# Substitutions in a minibinder against Sphingobacterium sigma-24

The binder covers a largely helical surface of RNA polymerase subunit sigma-24 from Sphingobacterium, where a patch of aromatic and small nonpolar side chains adjoins an acidic stretch.

Target sequence: MQNQLSDKELLAMCQTGNESGFAQLYHRYAKKIFNSIYRVLSNQEESEDILQETFVDFFARSDKWHLVLSVEAWLRRMGVNKAISLLRKNKQYFTPVDDLEIQDDGEDELLEKEWRECRLTDLENVIDQLTGVPKMVVNLYLFENMSHDEVAETLGMTAVAVRSQYHRAKKKIYEQLKERYNYAG

Starting binder, 65 residues: MTEEEKLKEMRRQLEMILRLFRKAKEDGNTIAANFVLFLHQELYEKIKDNPNVRKLIEEFREKIQ

The two are predicted to dock like this:
């Protein structure tokens, strides 16, 4: 049985001025949230800045903590949203790669079956090698637990475009996973 | 990374922390300001043994009093 304090208990400590609450919440979530941000930005310094801003924004909204169902989910959603906003500001979001192919293909169920049988670390490595919108869609859907509609809202895309980009990403992931397992044999 | 690049990055981080602190104080947000002081302490523990940054840290502390 773990004796860690709950997030609610840590938040109460922060509200009463007990600085141990800051330390425990930050150390509990900083690496996880950094990784979510880094999957979007692929830049160490920008990701550290966004991480710090995300935590500051969370602590700046202490009057809203009673509405927070999951501290981790809130931090991740805010951090990822800030990272995407930075990409939009820099116009890295709509590279020509996103416009190259027709993406409506009915093979999604088979491809997802192949993913379920691979090692998680292999899947993460393959996704890290993707670029552009397909990478963002997969990261938001698989690691941030967003629905396709939520991804569409977050990225400013239509749901049809999100499904198309997800399908495109799945095909690239499958091809790279197949190559890895074939070369291991 | 060179020592000059490390020092430049550390100065950038300290200046970001100062900006976040000033904003929290201007907004009257005590909890956020206290969290920023915690962030400063975390950075300080990582770099306090570097003599080239000690002066920068002391400057930061004077600005946040």
């Amino acid at each position: 049985m773990q004796n860690q304090l709950s997030d609610k208990e840590l938040l109460a400590m922060c509200q009463t001025g007990n600085e141990s609450g800051f330390a425990q919440l930050y150390h509990r979530y900083a690496k996880k949230i950094f990784n979510s941000i880094y999957r979007v930005l692929s830049n160490q310094e920008e990701s550290e800045d966004i991480l710090q801003e995300t935590f500051v924004d969370f602590f700046a909204r202490s009057d809203k903590w009673h509405l927070v169902l999951s501290v981790e989910a809130w931090l991740r959603r805010m951090g990822v949203n800030k990272a995407i906003s930075l990409l939009r500001k820099n116009k890295q979001y709509f590279t020509p790669v996103d416009d190259l192919e027709i993406q409506d293909d009915g093979e999604d169920e088979l491809l997802e079956k192949e993913w379920r049988e691979c090692r998680l670390t292999d899947l993460e490595n393959v996704i890290d090698q993707l670029t552009g919108v397909p990478k963002m869609v997969v990261n938001l859907y698989l690691f941030e637990n967003m629905s396709h509609d939520e991804v569409a809202e977050t990225l400013g895309m239509t749901a049809v475009a999100v499904r198309s980009q997800y399908h495109r990403a799945k095909k690239k992931i499958y091809e790279q996973l197949k190559e890895r397992y074939n070369y291991a044999g | 990374m060179t020592e000059e690049e490390k020092l430049k990055e550390m100065r950038r981080q300290l200046e970001m922390i100062l900006r976040l602190f000033r904003k929290a104080k201007e907004d009257g947000n005590t909890i956020a300001a206290n969290f920023v002081l915690f962030l400063h302490q975390e950075l300080y523990e990582k770099i306090k043994d570097n003599p080239n940054v000690r002066k920068l840290i002391e400057e930061f502390r004077e600005k946040i009093q």

The binder's first helix runs along the acidic stretch, which includes target Glu45, Glu48, Asp49 and Glu53. Its second helix lies across target Phe22, Tyr26, Phe55, Val56 and Phe59. All structures and binding outcomes here are predictions from a modelled interface, not measurements. Each design is made from, and compared with, the best so far, called the incumbent.

## I31F and A32M

Combining I31F with A32M is expected to reduce affinity sharply. In the incumbent, binder Ile31 rests against target Gln15, Phe22 and Phe59, and binder Ala32 against target Ala60. The variant cannot be placed reliably on the target. Both replacements are larger, so crowding is plausible, although their effects cannot be separated.

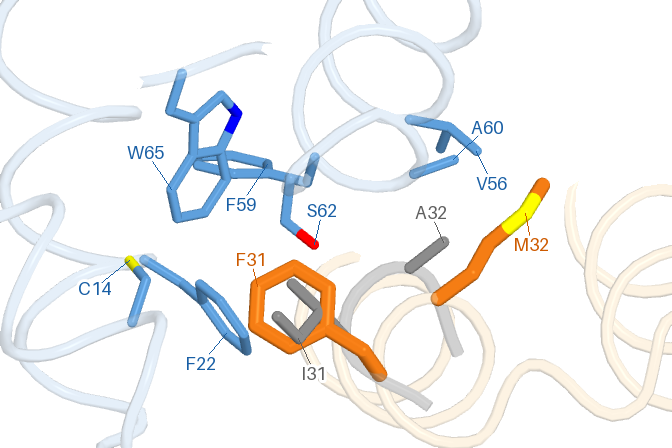
I31F and A32M near target Phe22, Phe59 and Ala60, with old side chains in gray, new ones in orange and target residues in blue. Throughout, dashed lines are the polar contacts of just the one model drawn; the text follows the consensus of the predictions, so the two can differ.

## R12N and F35Y

With R12N and F35Y, predicted affinity falls steeply. Binder Arg12 forms a salt bridge with target Asp49, while binder Phe35 nestles among target Phe22, Tyr26, Phe55, Val56 and Phe59. No dependable binding mode emerges for the variant. The lost charge, the hydroxyl added in nonpolar surroundings, or both could be responsible.

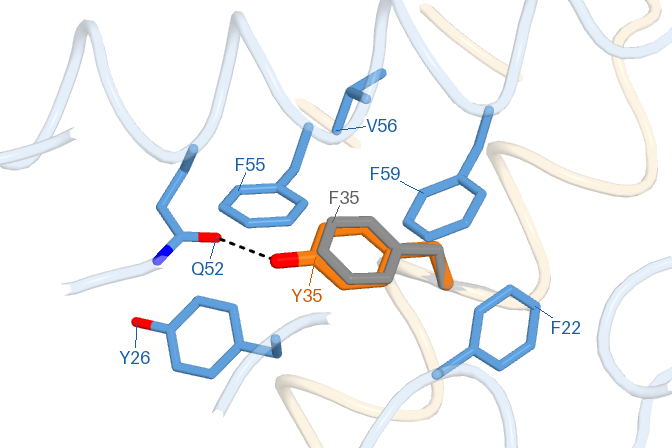
F35Y among target Phe22, Tyr26, Phe55, Val56 and Phe59.

## M16R and A32N

The design carrying M16R and A32N is a much poorer predicted binder. Binder Arg16 keeps methionine's contacts with target Asp49 and Glu53 and adds a salt bridge to the latter. Binder Asn32 reaches target Phe59 as well as Ala60, but binder Val36 loses touch with target Val56. A polar amide against the nonpolar patch may cost more than the salt bridge returns.

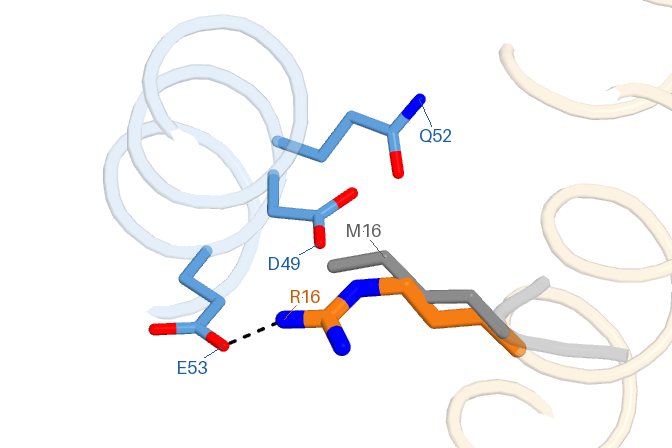
M16R beside target Asp49, Gln52 and Glu53.

## L39F

L39F alone brings a large predicted loss. Like leucine, binder Phe39 lies against target Tyr26 and Gln52. Elsewhere, binder Met16 gains contact with target Gln52, and binder Ala32 with target Phe59. These contacts do not explain the loss, though a rigid ring may fit this partly polar site poorly.

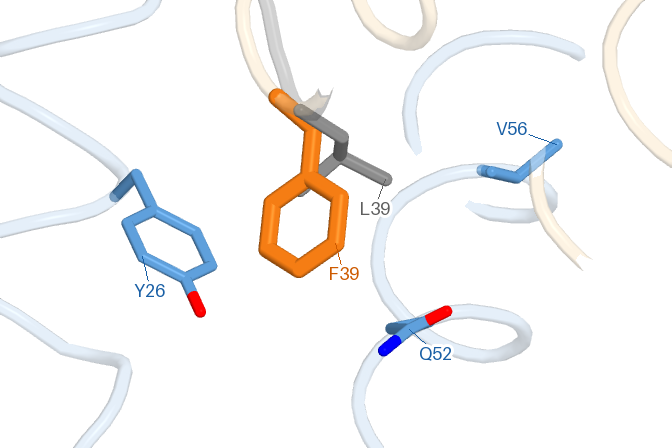
L39F near target Tyr26, Gln52 and Val56.

## F38Y and L39R

Pairing F38Y with L39R leaves predicted affinity about level, and the starting design remains the incumbent. Binder Tyr38 retains phenylalanine's contacts with target Phe22, Ala23 and Tyr26, reaches Glu19 and hydrogen-bonds to His27. Binder Arg39 hydrogen-bonds to target Tyr26 and Gln52, which leucine simply touches.

Other contacts shift in both directions. The losses include the hydrogen bond from binder Asn29 to target Ala60 and the contact of binder Val36 with target Val56, which may offset the gains.

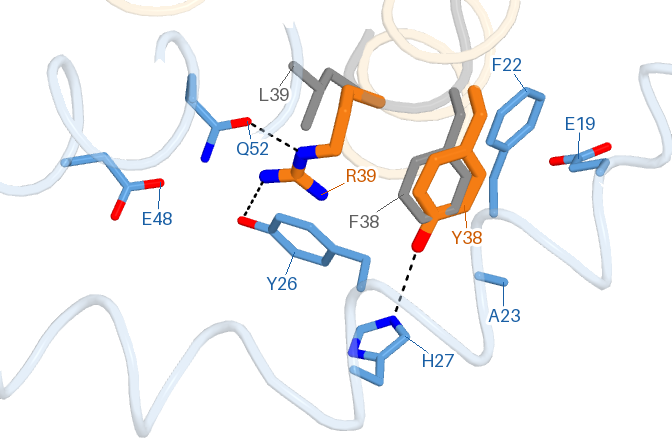
F38Y and L39R with target Glu19, Phe22, Tyr26, His27 and Gln52.

## M10A and L20W

Predicted affinity rises with M10A and L20W, and both are carried forward. Binder position 10 makes no lasting target contact as either methionine or alanine. Binder Leu20 touches only target Val56, whereas Trp20 spans Gln52, Glu53 and Val56. Meanwhile, binder Glu9 stops packing against target Glu45, and binder Met16 against target Glu53. The indole's broader coverage is a likely source of the gain, but neither substitution is tested alone.

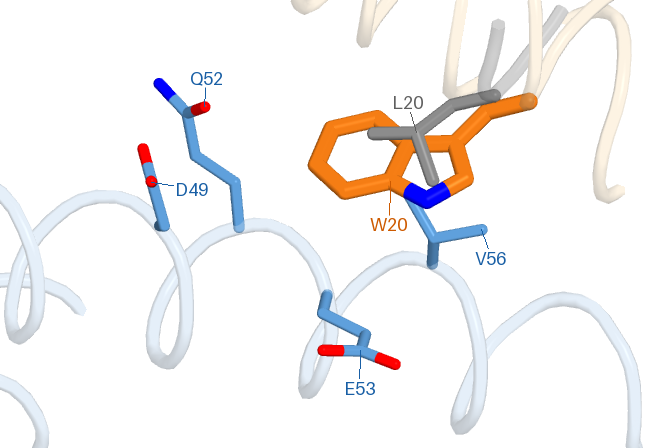
L20W alongside target Gln52, Glu53 and Val56.

## Q13W and F35V

Adding Q13W and F35V to the new incumbent gives a large predicted loss. Binder Gln13 by now only grazes target Glu48, while binder Phe35 still sits within the aromatic patch. The variant's placement is uncertain. Valine probably leaves much of the ring's space empty, though the bulky tryptophan may also contribute.

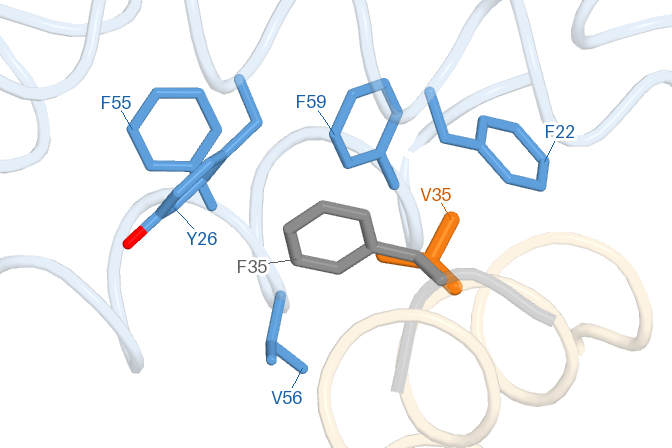
F35V with target Phe22, Tyr26, Phe55, Val56 and Phe59.

## L39Y

L39Y is expected to reduce affinity. Binder Tyr39 preserves leucine's contacts with target Tyr26 and Gln52 and adds a hydrogen bond to Gln52. The loss is milder than that of L39F, albeit against a different incumbent. One reading is that an aromatic ring is awkward here and the hydroxyl partly compensates.

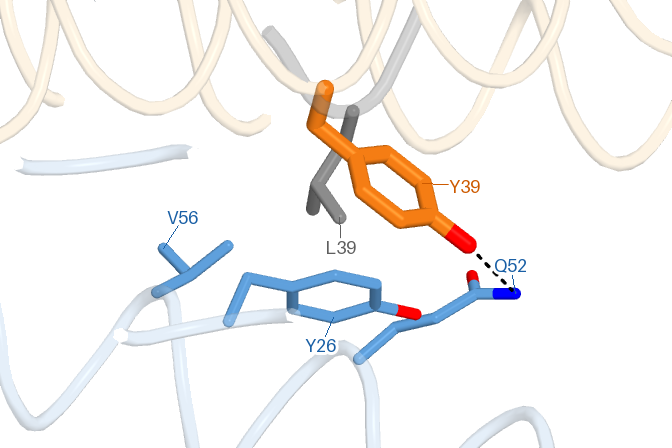
L39Y next to target Tyr26, Gln52 and Val56.

## I31L and F35A

Together, I31L and F35A make a far poorer predicted binder. Binder Ile31 and Phe35 both lean on target Phe22 and Phe59, and their replacement yields no trustworthy complex. Leucine only rearranges the branching, whereas alanine removes an entire ring and seems the likelier cause.

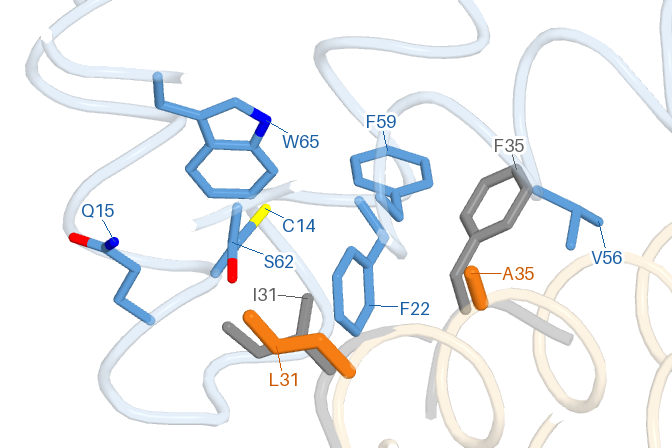
I31L and F35A near target Gln15, Phe22, Val56 and Phe59.

## I31Y and F35Y

Predicted affinity falls sharply when I31Y accompanies F35Y. The incumbent's nonpolar contacts around target Phe22 and Phe59 have no reliable counterpart, because the variant's position is unresolved. Each tyrosine brings a hydroxyl that may lack room or a hydrogen-bonding partner, suggesting that aromatic character alone is insufficient.

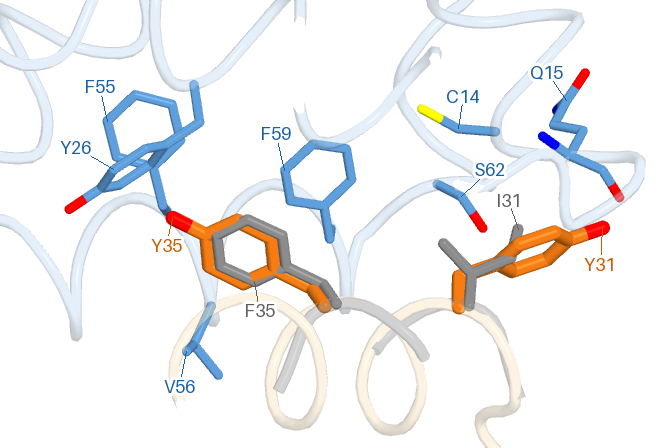
I31Y and F35Y, laid onto the earlier design's pose, near target Gln15, Tyr26, Phe55 and Phe59.

## R12K and N29I

R12K with N29I is expected to reduce affinity greatly. In the incumbent, binder Arg12 pairs with target Asp49, and binder Asn29, in the loop before the second helix, hydrogen-bonds to the backbone of target Ala60. The variant has no well-defined placement. Lysine keeps the charge but alters its geometry, and isoleucine's side chain cannot hydrogen-bond, so either change could matter.

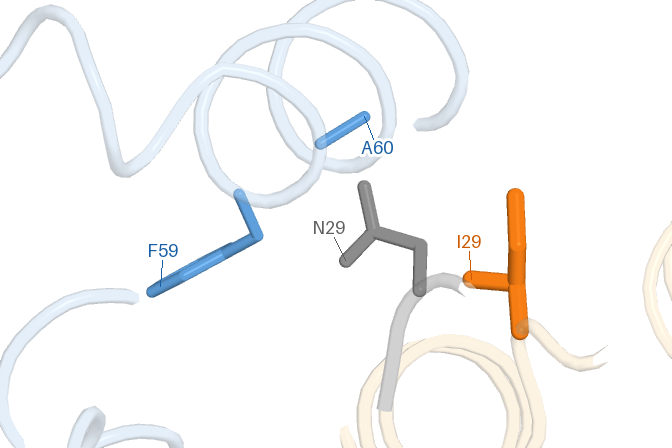
N29I, superimposed on the earlier design's pose, beside target Phe59 and Ala60.

## I64M

I64M yields a predicted gain and joins M10A and L20W in the incumbent. Binder position 64 lies in the third helix, where neither isoleucine nor methionine engages the target consistently. The contacts therefore offer no explanation, and an effect on the binder's own helical packing is only a possibility.

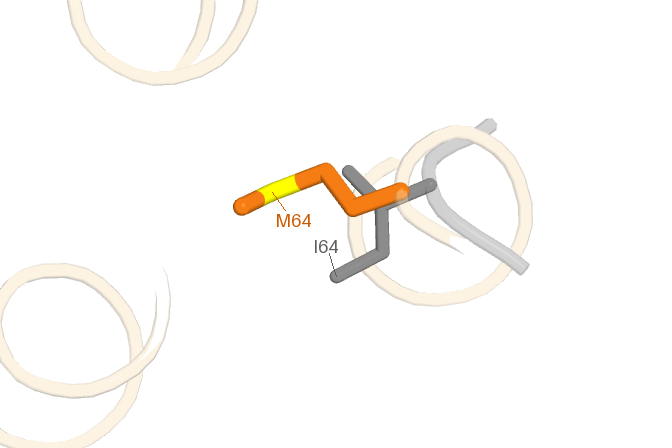
I64M, with no target residue close enough to be drawn.

## F35W and L39M

A large predicted loss follows from F35W and L39M. Binder Trp35 meets the same target residues as phenylalanine, while binder Met39 keeps leucine's contact with target Gln52 but loses Tyr26. Binder Ile31 gains target Ser62, but binder Val36 parts from target Val56, and binder Glu42 loses its hydrogen bond to target His27. The larger ring may displace the second helix, although methionine could share responsibility.

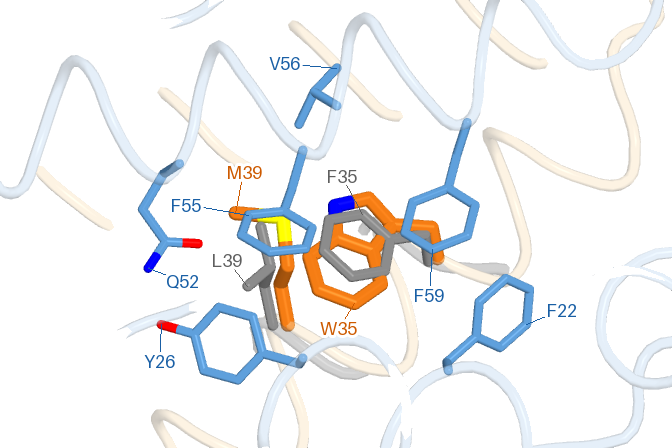
F35W and L39M among target Phe22, Tyr26, Gln52, Val56 and Phe59.

## F35I

With F35I as the only substitution, predicted affinity drops steeply. Binder Phe35 contacts target Phe22, Tyr26, Phe55, Val56 and Phe59, whereas the isoleucine variant finds no convincing fit. This design isolates position 35 and suggests that hydrophobicity is not enough: the site appears to need the size and flat shape of a phenyl ring.

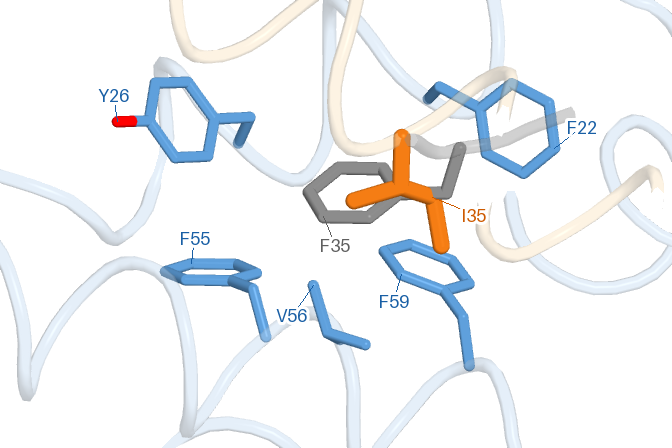
F35I, overlaid on the earlier design's pose, with target Phe22, Tyr26, Phe55, Val56 and Phe59.

## N29Y

N29Y produces a much poorer predicted binder. Binder Tyr29 rests against target Ala60 but lacks asparagine's hydrogen bond to that residue's backbone. New contacts from binder Ile31 to target Trp65 and from binder Ala32 to target Phe59 do not compensate. The bond may hold the loop in position, which would also fit the result for the design containing N29I.

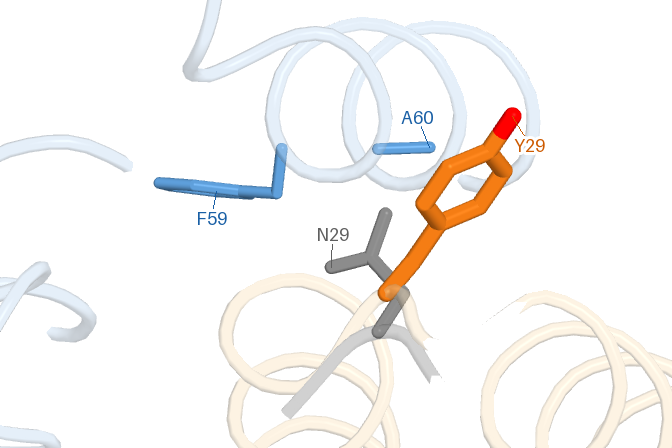
N29Y near target Phe59 and Ala60.

## M10A, L20W and I64M

The best design overall carries M10A, L20W and I64M. It is a far better predicted binder than the starting design, and its interface is modelled with confidence.

Final sequence: MTEEEKLKEARRQLEMILRWFRKAKEDGNTIAANFVLFLHQELYEKIKDNPNVRKLIEEFREKMQ

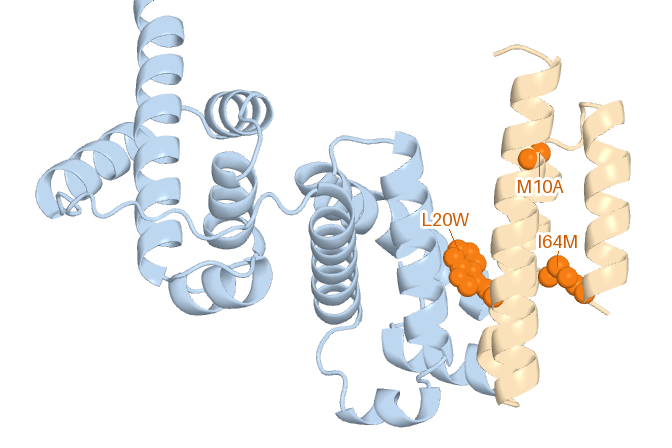
The whole final complex, with the target in pale blue, the binder in pale orange and the side chains of M10A, L20W and I64M as orange spheres.

## What the target wants from a binder

The predictions favor a closely fitted nonpolar face on the second helix, centred on binder Phe35 in the target's aromatic patch. Binder Ile31, Ala32, Val36, Phe38 and Leu39 surround it, and Tyr38 with Arg39 is tolerated as a pair. On the first helix, they favor tryptophan at position 20, covering target Gln52, Glu53 and Val56, in combination with binder Ala10. Binder Met64 is favored without steady target contact.

Polar side chains line the edges of the modelled interface. Binder Arg12 forms salt bridges with target Glu45 and Asp49, binder Asn29 bonds to the backbone of target Ala60, and binder Glu42 bonds to target His27.

The clearest changes to avoid in the binder are replacing Phe35, giving up the Asn29 hydrogen bond and putting an aromatic ring at position 39. Larger side chains at positions 31 and 32 also look unfavorable, though they appear only in paired substitutions. Extra contacts do not by themselves raise predicted affinity, so the predictions favor extending the interface while preserving its central fit.